# Side-chain changes in a nanobody against a BetR domain protein

The target was a BetR domain protein from Negativicutes: MFNKHKFKASIIAAGMNMEDVANFLGLNTSTLYRKINGSSDFTRIEIKKIQDLLNLDMCKIGEIFFT

The starting nanobody, numbered sequentially rather than by an antibody scheme: EVQLLESGGGEVQPGGSLRLSCAASGFTGVFDRMSWYRQAPGKQREWVSTINSDGKAFYAESVKGRFTISRDNAKNTLYLQMSSLRAEDTAVYYCAALDKARVNDGSDSGRDSLYWGQGTLVTVKP

Computed backbone of the complex, before any changes:
């Protein structure tokens, strides 16, 4: 289960915004919002890229992507 | 007071190269993250690249393979080596530095501090 609030908080804590993360993932902003809103899933590769970009430990990954 | 000062901007022809620098003053630690952002006329500010204190670097897809970010932690200085420049790279480039609050003795940290420079203009002539 994806936690949109904690995802956005982690982006802000990294000094970034949603468009920045989309640019990093090679997605347009609408595609990223569809994933955030549950209309499509994040891939394992995308989750790993996000983990690396935002410097998330496994606890935070669980809170965001697997609650 | 923490201050970030960018330099190295200028005019170049397409395919040219520039090296930007950002010197931090008024800060004695090591910033957790340092980043380059850019803003083209009439557009929103756009993330370009980030480098962590351990040297791990990340790039926007639009610059990957053409730009190289680096930092010198001892000098609190951030660099951006830009090559294969294109007209769409024309922008004011901003340095940003993040100092994440650290937990003191067993308590929640204070708030993170994000500092911004004033920018340096890069113009790639059409």
């Amino acid at each position: 289960m994806f936690n949109k609030h904690k995802f956005k908080a982690s982006i802000i804590a990294a000094g970034m915004n949603m468009e920045d993360v989309a640019n990093f993932l090679g997605l347009n902003t609408s595609t990223l919002y569809r994933k955030i809103n549950g209309s499509s899933d994040f891939t394992r590769i995308e989750i790993k890229k996000i983990q690396d970009l935002l410097n998330l430990d496994m606890c935070k990954i669980g809170e965001i992507f697997f609650t | 007071e923490v201050q970030l000062l960018e330099s190295g901007g200028g005019e170049v022809q397409p395919g040219g190269s520039l090296r930007l620098s950002c010197a931090a003053s008024g800060f004695t630690g090591v910033f957790d993250r340092m980043s380059w952002y850019r803003q083209a006329p009439g557009k929103q500010r756009e993330w370009v690249s980030t480098i962590n204190s351990d040297g791990k670097a990340f790039y926007a897809e639009s610059v990957k393979g053409r730009f190289t970010i680096s930092r010198d932690n001892a000098k609190n200085t951030l660099y951006l080596q830009m090559s294969s420049l294109r007209a769409e790279d024309t922008a004011v480039y901003y340095c940003a530095a993040l100092d994440k609050a650290r937990v003191n003795d067993g308590s929640d940290s204070g708030r993170d501090s994000l500092y911004w420079g004033q920018g340096t203009l890069v113009t790639v002539k059409p």

All structures and binding effects described here are model predictions, and experiments might show something different.

## F58M + Y59R + L114I

The variant F58M + Y59R + L114I was predicted to bind far more weakly than the starting sequence. In the binder's CDR2, Phe58 had rested against target Phe24, Asp52 and Leu53, while Tyr59 only grazed Phe24, and Leu114 of CDR3 grazed target Gly15. The variant could not be placed reliably on the target. Losing an aromatic ring from a largely hydrophobic patch was a plausible cause, though the changes were not separated.

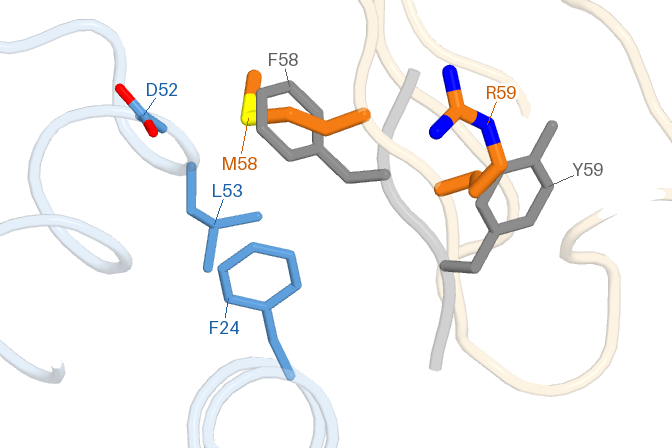
F58M and Y59R near target Phe24, Asp52 and Leu53, with old side chains gray, new ones orange and target residues blue. Throughout, dashed lines are the polar contacts of just the one model drawn; the description keeps to bonds found in a majority of the models.

## R33I + L98V + K100F

Predicted affinity fell sharply with R33I + L98V + K100F. Binder Arg33 (CDR1) and Lys100 (CDR3) had hydrogen-bonded to the target backbone at Leu53 and Ala13, respectively, and both Arg33 and Leu98 (CDR3) had touched target Ala14. Isoleucine and phenylalanine side chains cannot donate such bonds, and valine has less reach than leucine. Any of these losses may explain why no dependable complex emerged.

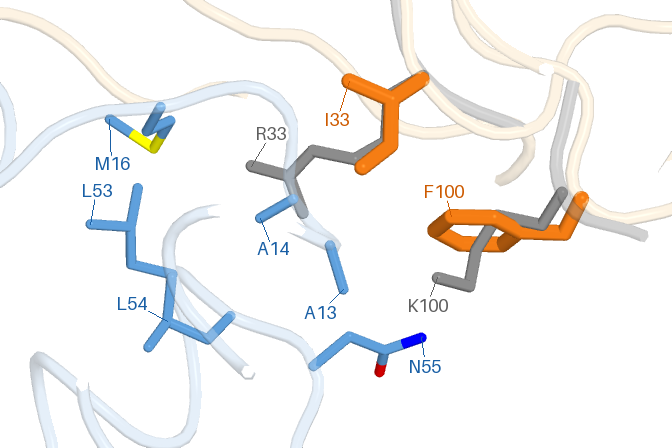
K100F and R33I overlaid on the parent's pose, with target Ala13, Ala14, Met16 and Leu53 to Asn55.

## F58Y

On its own, F58Y was predicted to weaken binding. Tyrosine retained the ring that had met target Phe24, Asp52 and Leu53, yet the binding geometry became uncertain. The added hydroxyl probably fitted poorly, since burying a polar group is costly without a well-placed partner.

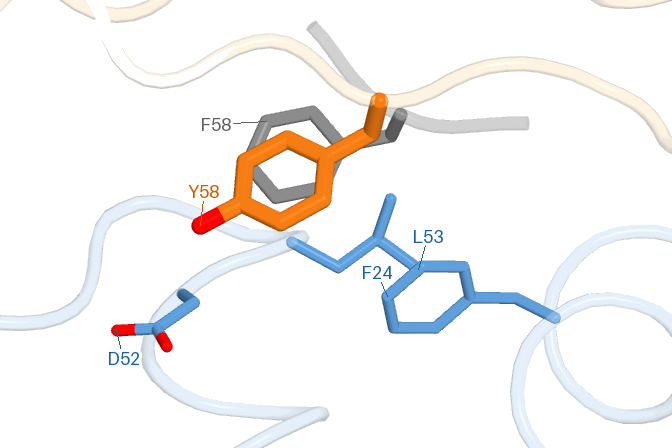
F58Y beside target Phe24, Asp52 and Leu53.

## R33Y

The single change R33Y left the nanobody much less likely to bind, by the model. Arginine had lain against target Ala14 while donating a hydrogen bond to the backbone of target Leu53. Tyrosine gave no reliable arrangement, suggesting that a rigid, neutral ring could not replace a long, flexible, charged donor.

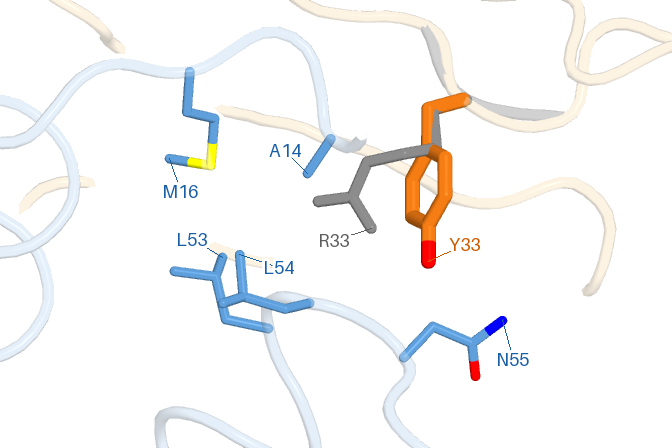
R33Y overlaid on the parent's pose, with target Ala14, Met16 and Leu53 to Asn55.

## R33Y + N52K + N104S

With R33Y + N52K + N104S, predicted affinity was far lower than for the parent sequence. Binder Asn52 (CDR2) and Asn104 (CDR3) had made no persistent contact, and the variant's own contacts could not be assigned. Replacing Arg33 had been very damaging alone, so the result said little about the other changes.

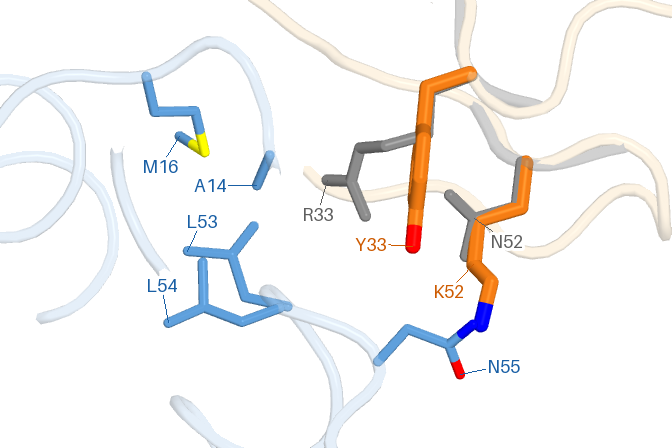
R33Y and N52K superposed on the parent's pose, near target Ala14, Met16 and Leu53 to Asn55.

## R33Y + F58H + K100E

Combining R33Y + F58H + K100E was predicted to weaken binding greatly. The binder gave up the side chains that had bonded to the target backbone at Leu53 and Ala13, and the ring facing target Phe24 became smaller and more polar. No trustworthy structure resulted, and R33Y could again have been sufficient cause.

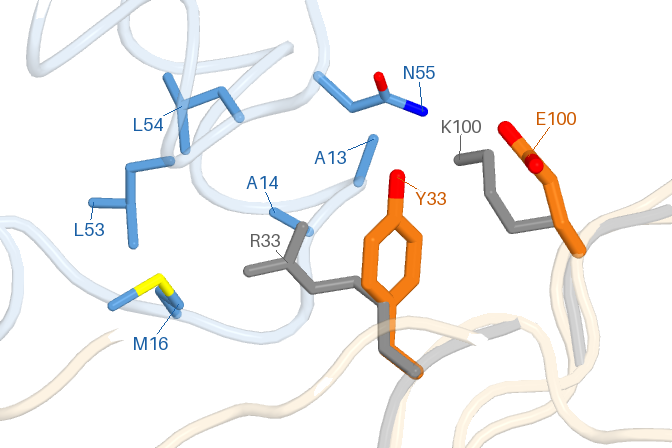
R33Y and K100E overlaid on the parent's pose, with target Ala13, Ala14, Met16 and Leu53 to Asn55.

## Y59L + L98Y + K100I

A steep fall in predicted affinity followed Y59L + L98Y + K100I. Binder Tyr59 had been marginal, whereas Leu98 had touched target Ala14 and Lys100 had bonded to the backbone of target Ala13. A new hydroxyl at 98 or the missing donor at 100 might have mattered, but the variant's placement was too uncertain to tell.

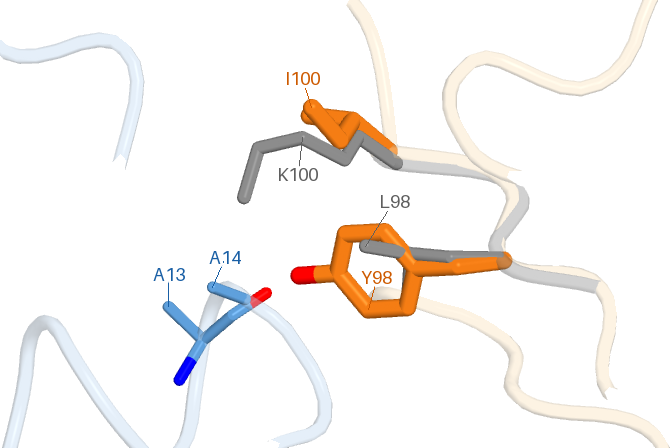
L98Y and K100I superposed on the parent's pose, beside target Ala13 and Ala14.

## R33H + F58Y + L98V

The model rated R33H + F58Y + L98V much less likely to bind. All three binder positions had contacted target Ala14 or Leu53, and no clear binding mode survived. F58Y had already been unfavorable alone, and histidine and valine may have been too short to preserve the contacts of arginine and leucine.

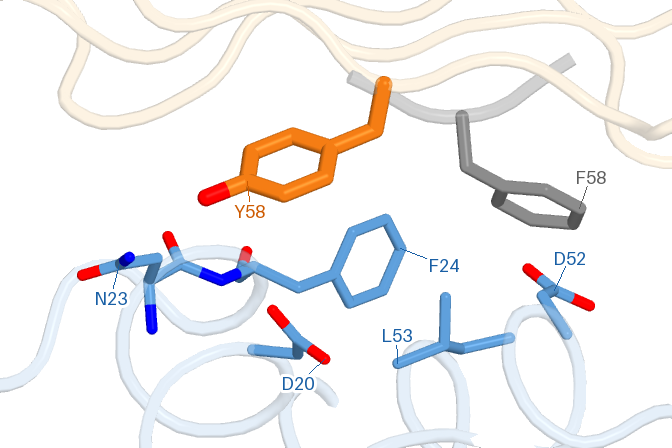
F58Y among target Asp20, Asn23, Phe24, Asp52 and Leu53.

## V30T + Y59P + A101S

Predicted affinity rose with V30T + Y59P + A101S. Binder positions 30 (CDR1) and 101 (CDR3) had no lasting contact before or after, and Pro59 brushed target Phe24 as lightly as tyrosine had. The hydrogen bond from binder Lys100 to target Ala13 disappeared, so the contacts did not explain the gain. This variant became the parent sequence.

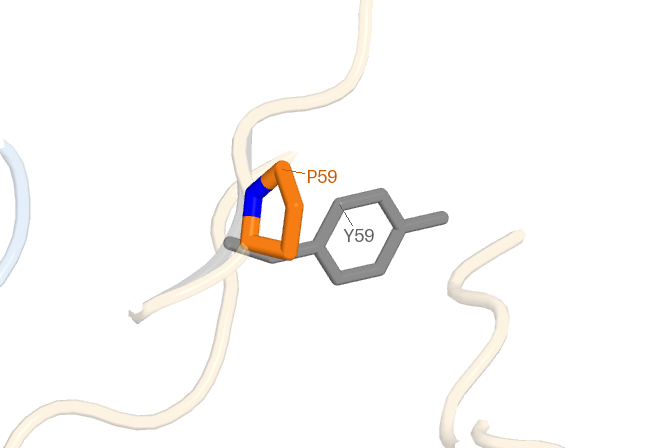
Y59P, with no target residue close enough to be drawn.

## L98F

The L98F variant was predicted to bind far more tightly than its parent. Leucine had reached only target Ala14, whereas phenylalanine covered Ala13, Ala14 and Gly15, where a target helix gave way to a loop. Such small residues leave a shallow surface and exposed backbone, which probably suited a broad, flat ring.

Elsewhere, binder Glu61 gained a salt bridge to target Lys49, binder Val103 met target Ala13, and binder Gly110 formed a main-chain hydrogen bond with target Met16. Framework Tyr37 lost its packing against target Asp20. L98F was carried forward into the parent sequence.

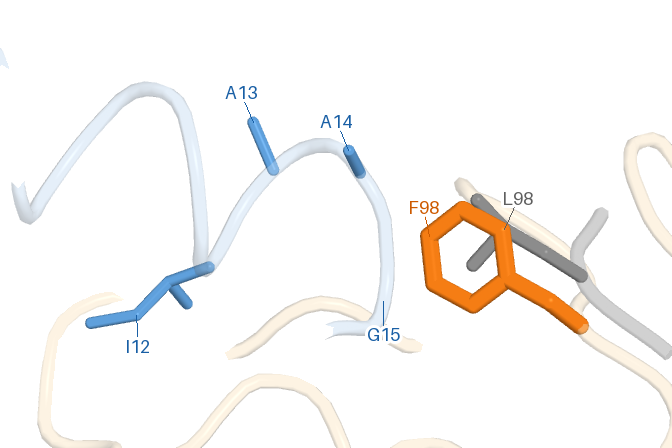
L98F beside target Ile12, Ala13, Ala14 and Gly15.

## R33Y + D108W + R111Y

For R33Y + D108W + R111Y, predicted affinity was much lower. Binder Arg33 had bonded to the backbone of target Leu53. In CDR3, Arg111 had lain against target Asn17 and paired with Asp20, while Asp108 skimmed target Lys8 and Ile12. The variant had no convincing pose, consistent with the earlier cost of R33Y, perhaps compounded by loss of the salt bridge.

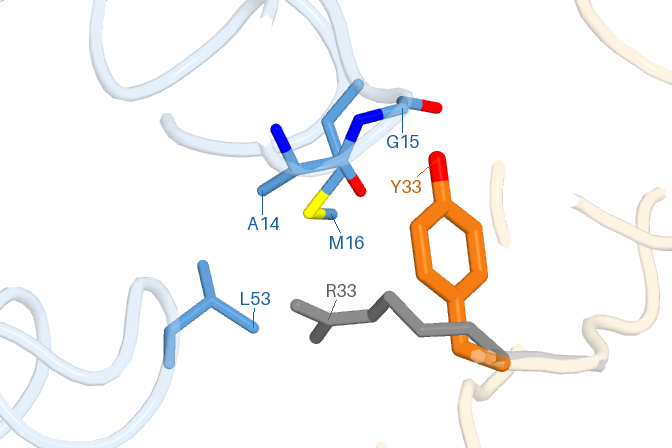
R33Y overlaid on the parent's pose, with target Ala14, Gly15, Met16 and Leu53.

## F98L + S107M + R111S

Together, F98L + S107M + R111S were predicted to weaken binding severely. The restored leucine reached only target Ala14, and binder Val103 lost target Ala13. Binder Ser111 kept neither of arginine's contacts with target Asn17 and Asp20, and Met107 lost serine's slight touch on target Ile12. Reversing L98F probably contributed, with the missing charge pair a possible further cost.

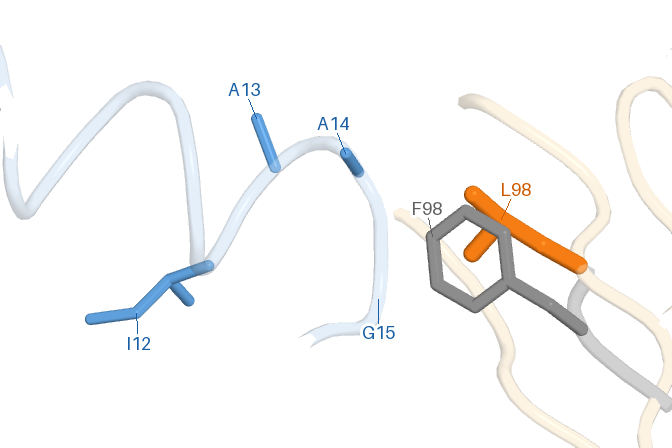
F98L beside target Ile12, Ala13, Ala14 and Gly15.

## V103F + R111F + L114H

Predicted affinity fell a long way with V103F + R111F + L114H. Some CDR3 contacts grew: Phe103 reached target Ile12 as well as Ala13, and His114 packed against target Gly15 and bonded to its backbone. However, binder Phe111 no longer engaged target Asn17 or Asp20, and the binder's Glu61 salt bridge and Gly110 backbone bond vanished. The new contacts apparently did not repay these polar losses.

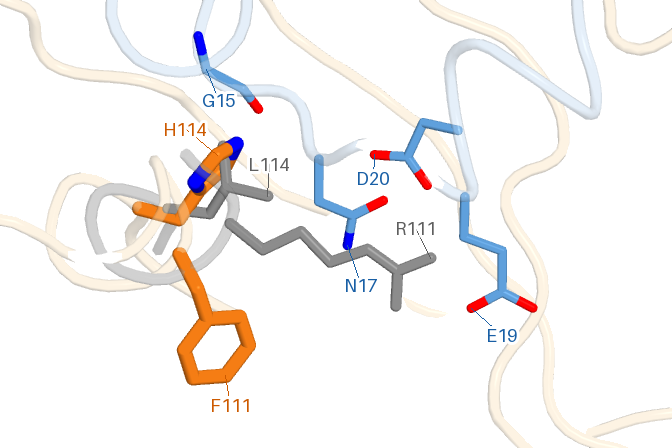
R111F and L114H near target Gly15, Asn17, Glu19 and Asp20.

## K56G + S107Y + G110K

By the model, K56G + S107Y + G110K was far less likely to bind than the parent sequence. Lys56 in CDR2 had formed a salt bridge with target Asp52, and binder Gly110 had bonded to target Met16, but none of the new residues held a contact. Binder Glu61 also left target Gly26 and Lys49, although Tyr37 regained target Asp20. Lacking a side chain, Gly110 may have permitted a backbone approach that lysine could not.

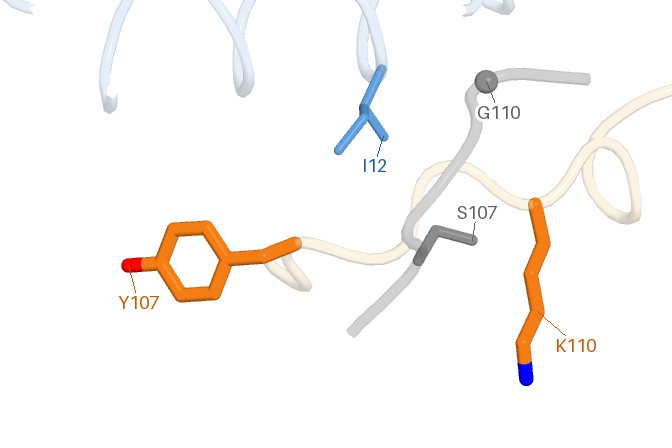
G110K and S107Y near target Ile12, with the parent binder laid onto the variant's pose.

## F58H + P59Y + R111Y

The variant F58H + P59Y + R111Y was predicted to bind much more weakly. Binder His58 kept phenylalanine's neighbors and added a hydrogen bond to the backbone of target Asp52, while position 59 stayed peripheral. Binder Tyr111 lay along target Met16, Asn17 and Asp20, replacing the salt bridge to Asp20 with a hydrogen bond. The contacts alone hardly explained so large a drop, but lost charge at 111 and added polarity at 58 were candidates.

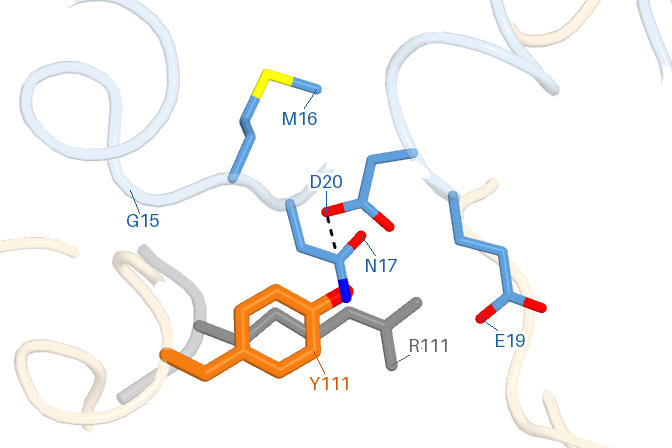
R111Y among target Gly15, Met16, Asn17, Glu19 and Asp20.

## F58M + F98Y + D108I

Predicted affinity was far lower after F58M + F98Y + D108I. Binder Met58 retained the same partners, and Ile108 lost only glancing contacts. Binder Tyr98 bonded to the backbone of target Ala13 but no longer covered Gly15. The binder also lost Gly110's bond to target Met16 and Glu61's packing against target Gly26. The hydroxyl may have displaced the ring and its loop, although its effect was not isolated.

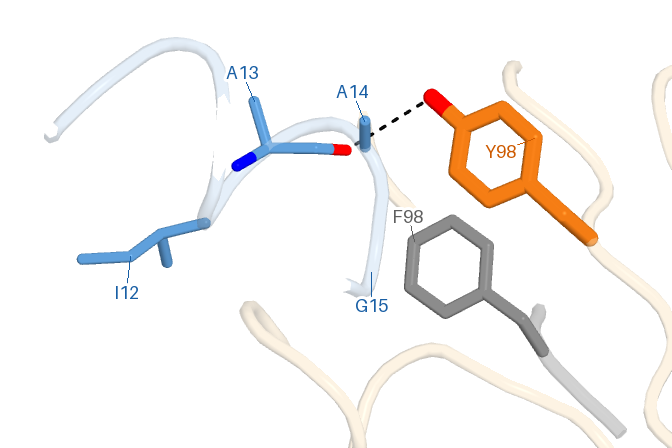
F98Y beside target Ile12, Ala13, Ala14 and Gly15.

## F58V + V103W + S107G

Introducing F58V + V103W + S107G was predicted to weaken binding drastically. No well-defined complex remained. Valine was probably too small to span target Phe24, Asp52 and Leu53 as phenylalanine had. Tryptophan may also have crowded target Ala13, and glycine may have loosened CDR3 near target Ile12.

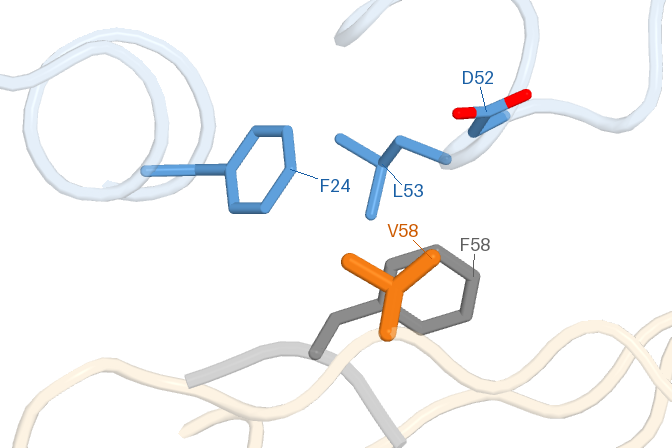
F58V beside target Phe24, Asp52 and Leu53.

## N52K + P59Y + D105Y

With N52K + P59Y + D105Y, predicted affinity was higher than for the parent sequence. Binder Asn52 and Asp105 had lacked stable contacts. Lys52 now hydrogen-bonded to target Asn55 and the backbone of target Asp52, while Tyr105 in CDR3 lay over target Ala9 and Ala13, one helical turn apart. Position 59 still only grazed target Phe24. Lysine's reach and tyrosine's flat face plausibly extended the interface, though neither was tested alone. All three changes were kept.

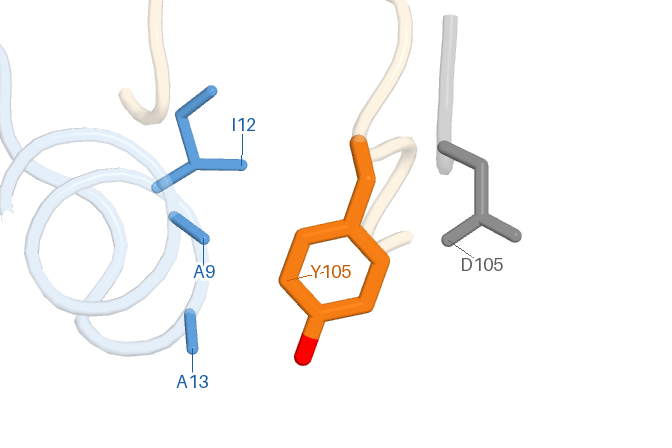
D105Y beside target Ala9, Ile12 and Ala13.

## The resulting design and the target's preferences

The best design carried V30T + N52K + L98F + A101S + D105Y and was predicted to bind far more tightly than the start, with a confidently modelled interface.

Its sequence was: EVQLLESGGGEVQPGGSLRLSCAASGFTGTFDRMSWYRQAPGKQREWVSTIKSDGKAFYAESVKGRFTISRDNAKNTLYLQMSSLRAEDTAVYYCAAFDKSRVNYGSDSGRDSLYWGQGTLVTVKP

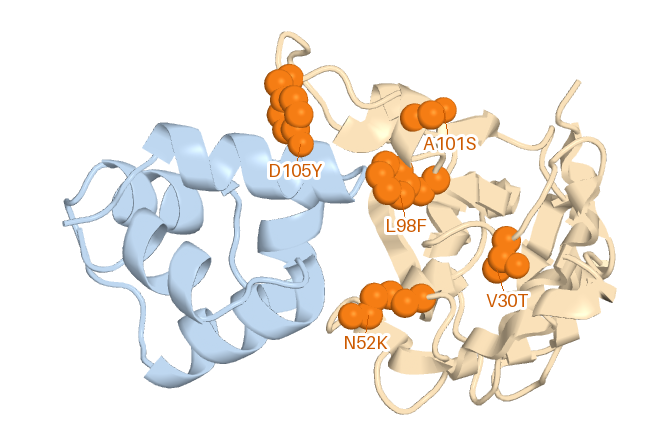
The final complex, with the target pale blue, the binder pale orange and side chains that differ from the start as orange spheres.

The predictions favored aromatic cover for two target surfaces. On the shallow stretch from Ala9 to Gly15, the binder placed Phe98, the clearest single gain, alongside Val103 and Tyr105. Around target Phe24 and Leu53, binder Phe58 was preferred to tyrosine, and framework Trp47, never varied, covered the adjoining Met16, Asp20, Asn23 and Phe24.

Around these surfaces, the favored binder used long, positively charged donors: Arg33 for the backbone of target Leu53, Lys52 for target Asn55 and the Asp52 backbone, and Arg111 for target Asp20. Binder Gly110 paired with the backbone of target Met16. In the framework, Tyr37 bonded to target Asp20 and Glu61 paired with target Lys49, although binder Lys64 left a like charge near that lysine.

The predictions argued most directly against tyrosine at binder positions 33 and 58, and against leucine in place of Phe98. Replacing Arg111 or Gly110 was also disfavored, though only in combined changes. Overall, the model favored flat rings over the target's small residues, provided that the surrounding charge pairs and the backbone bonds of Arg33 and Gly110 were preserved.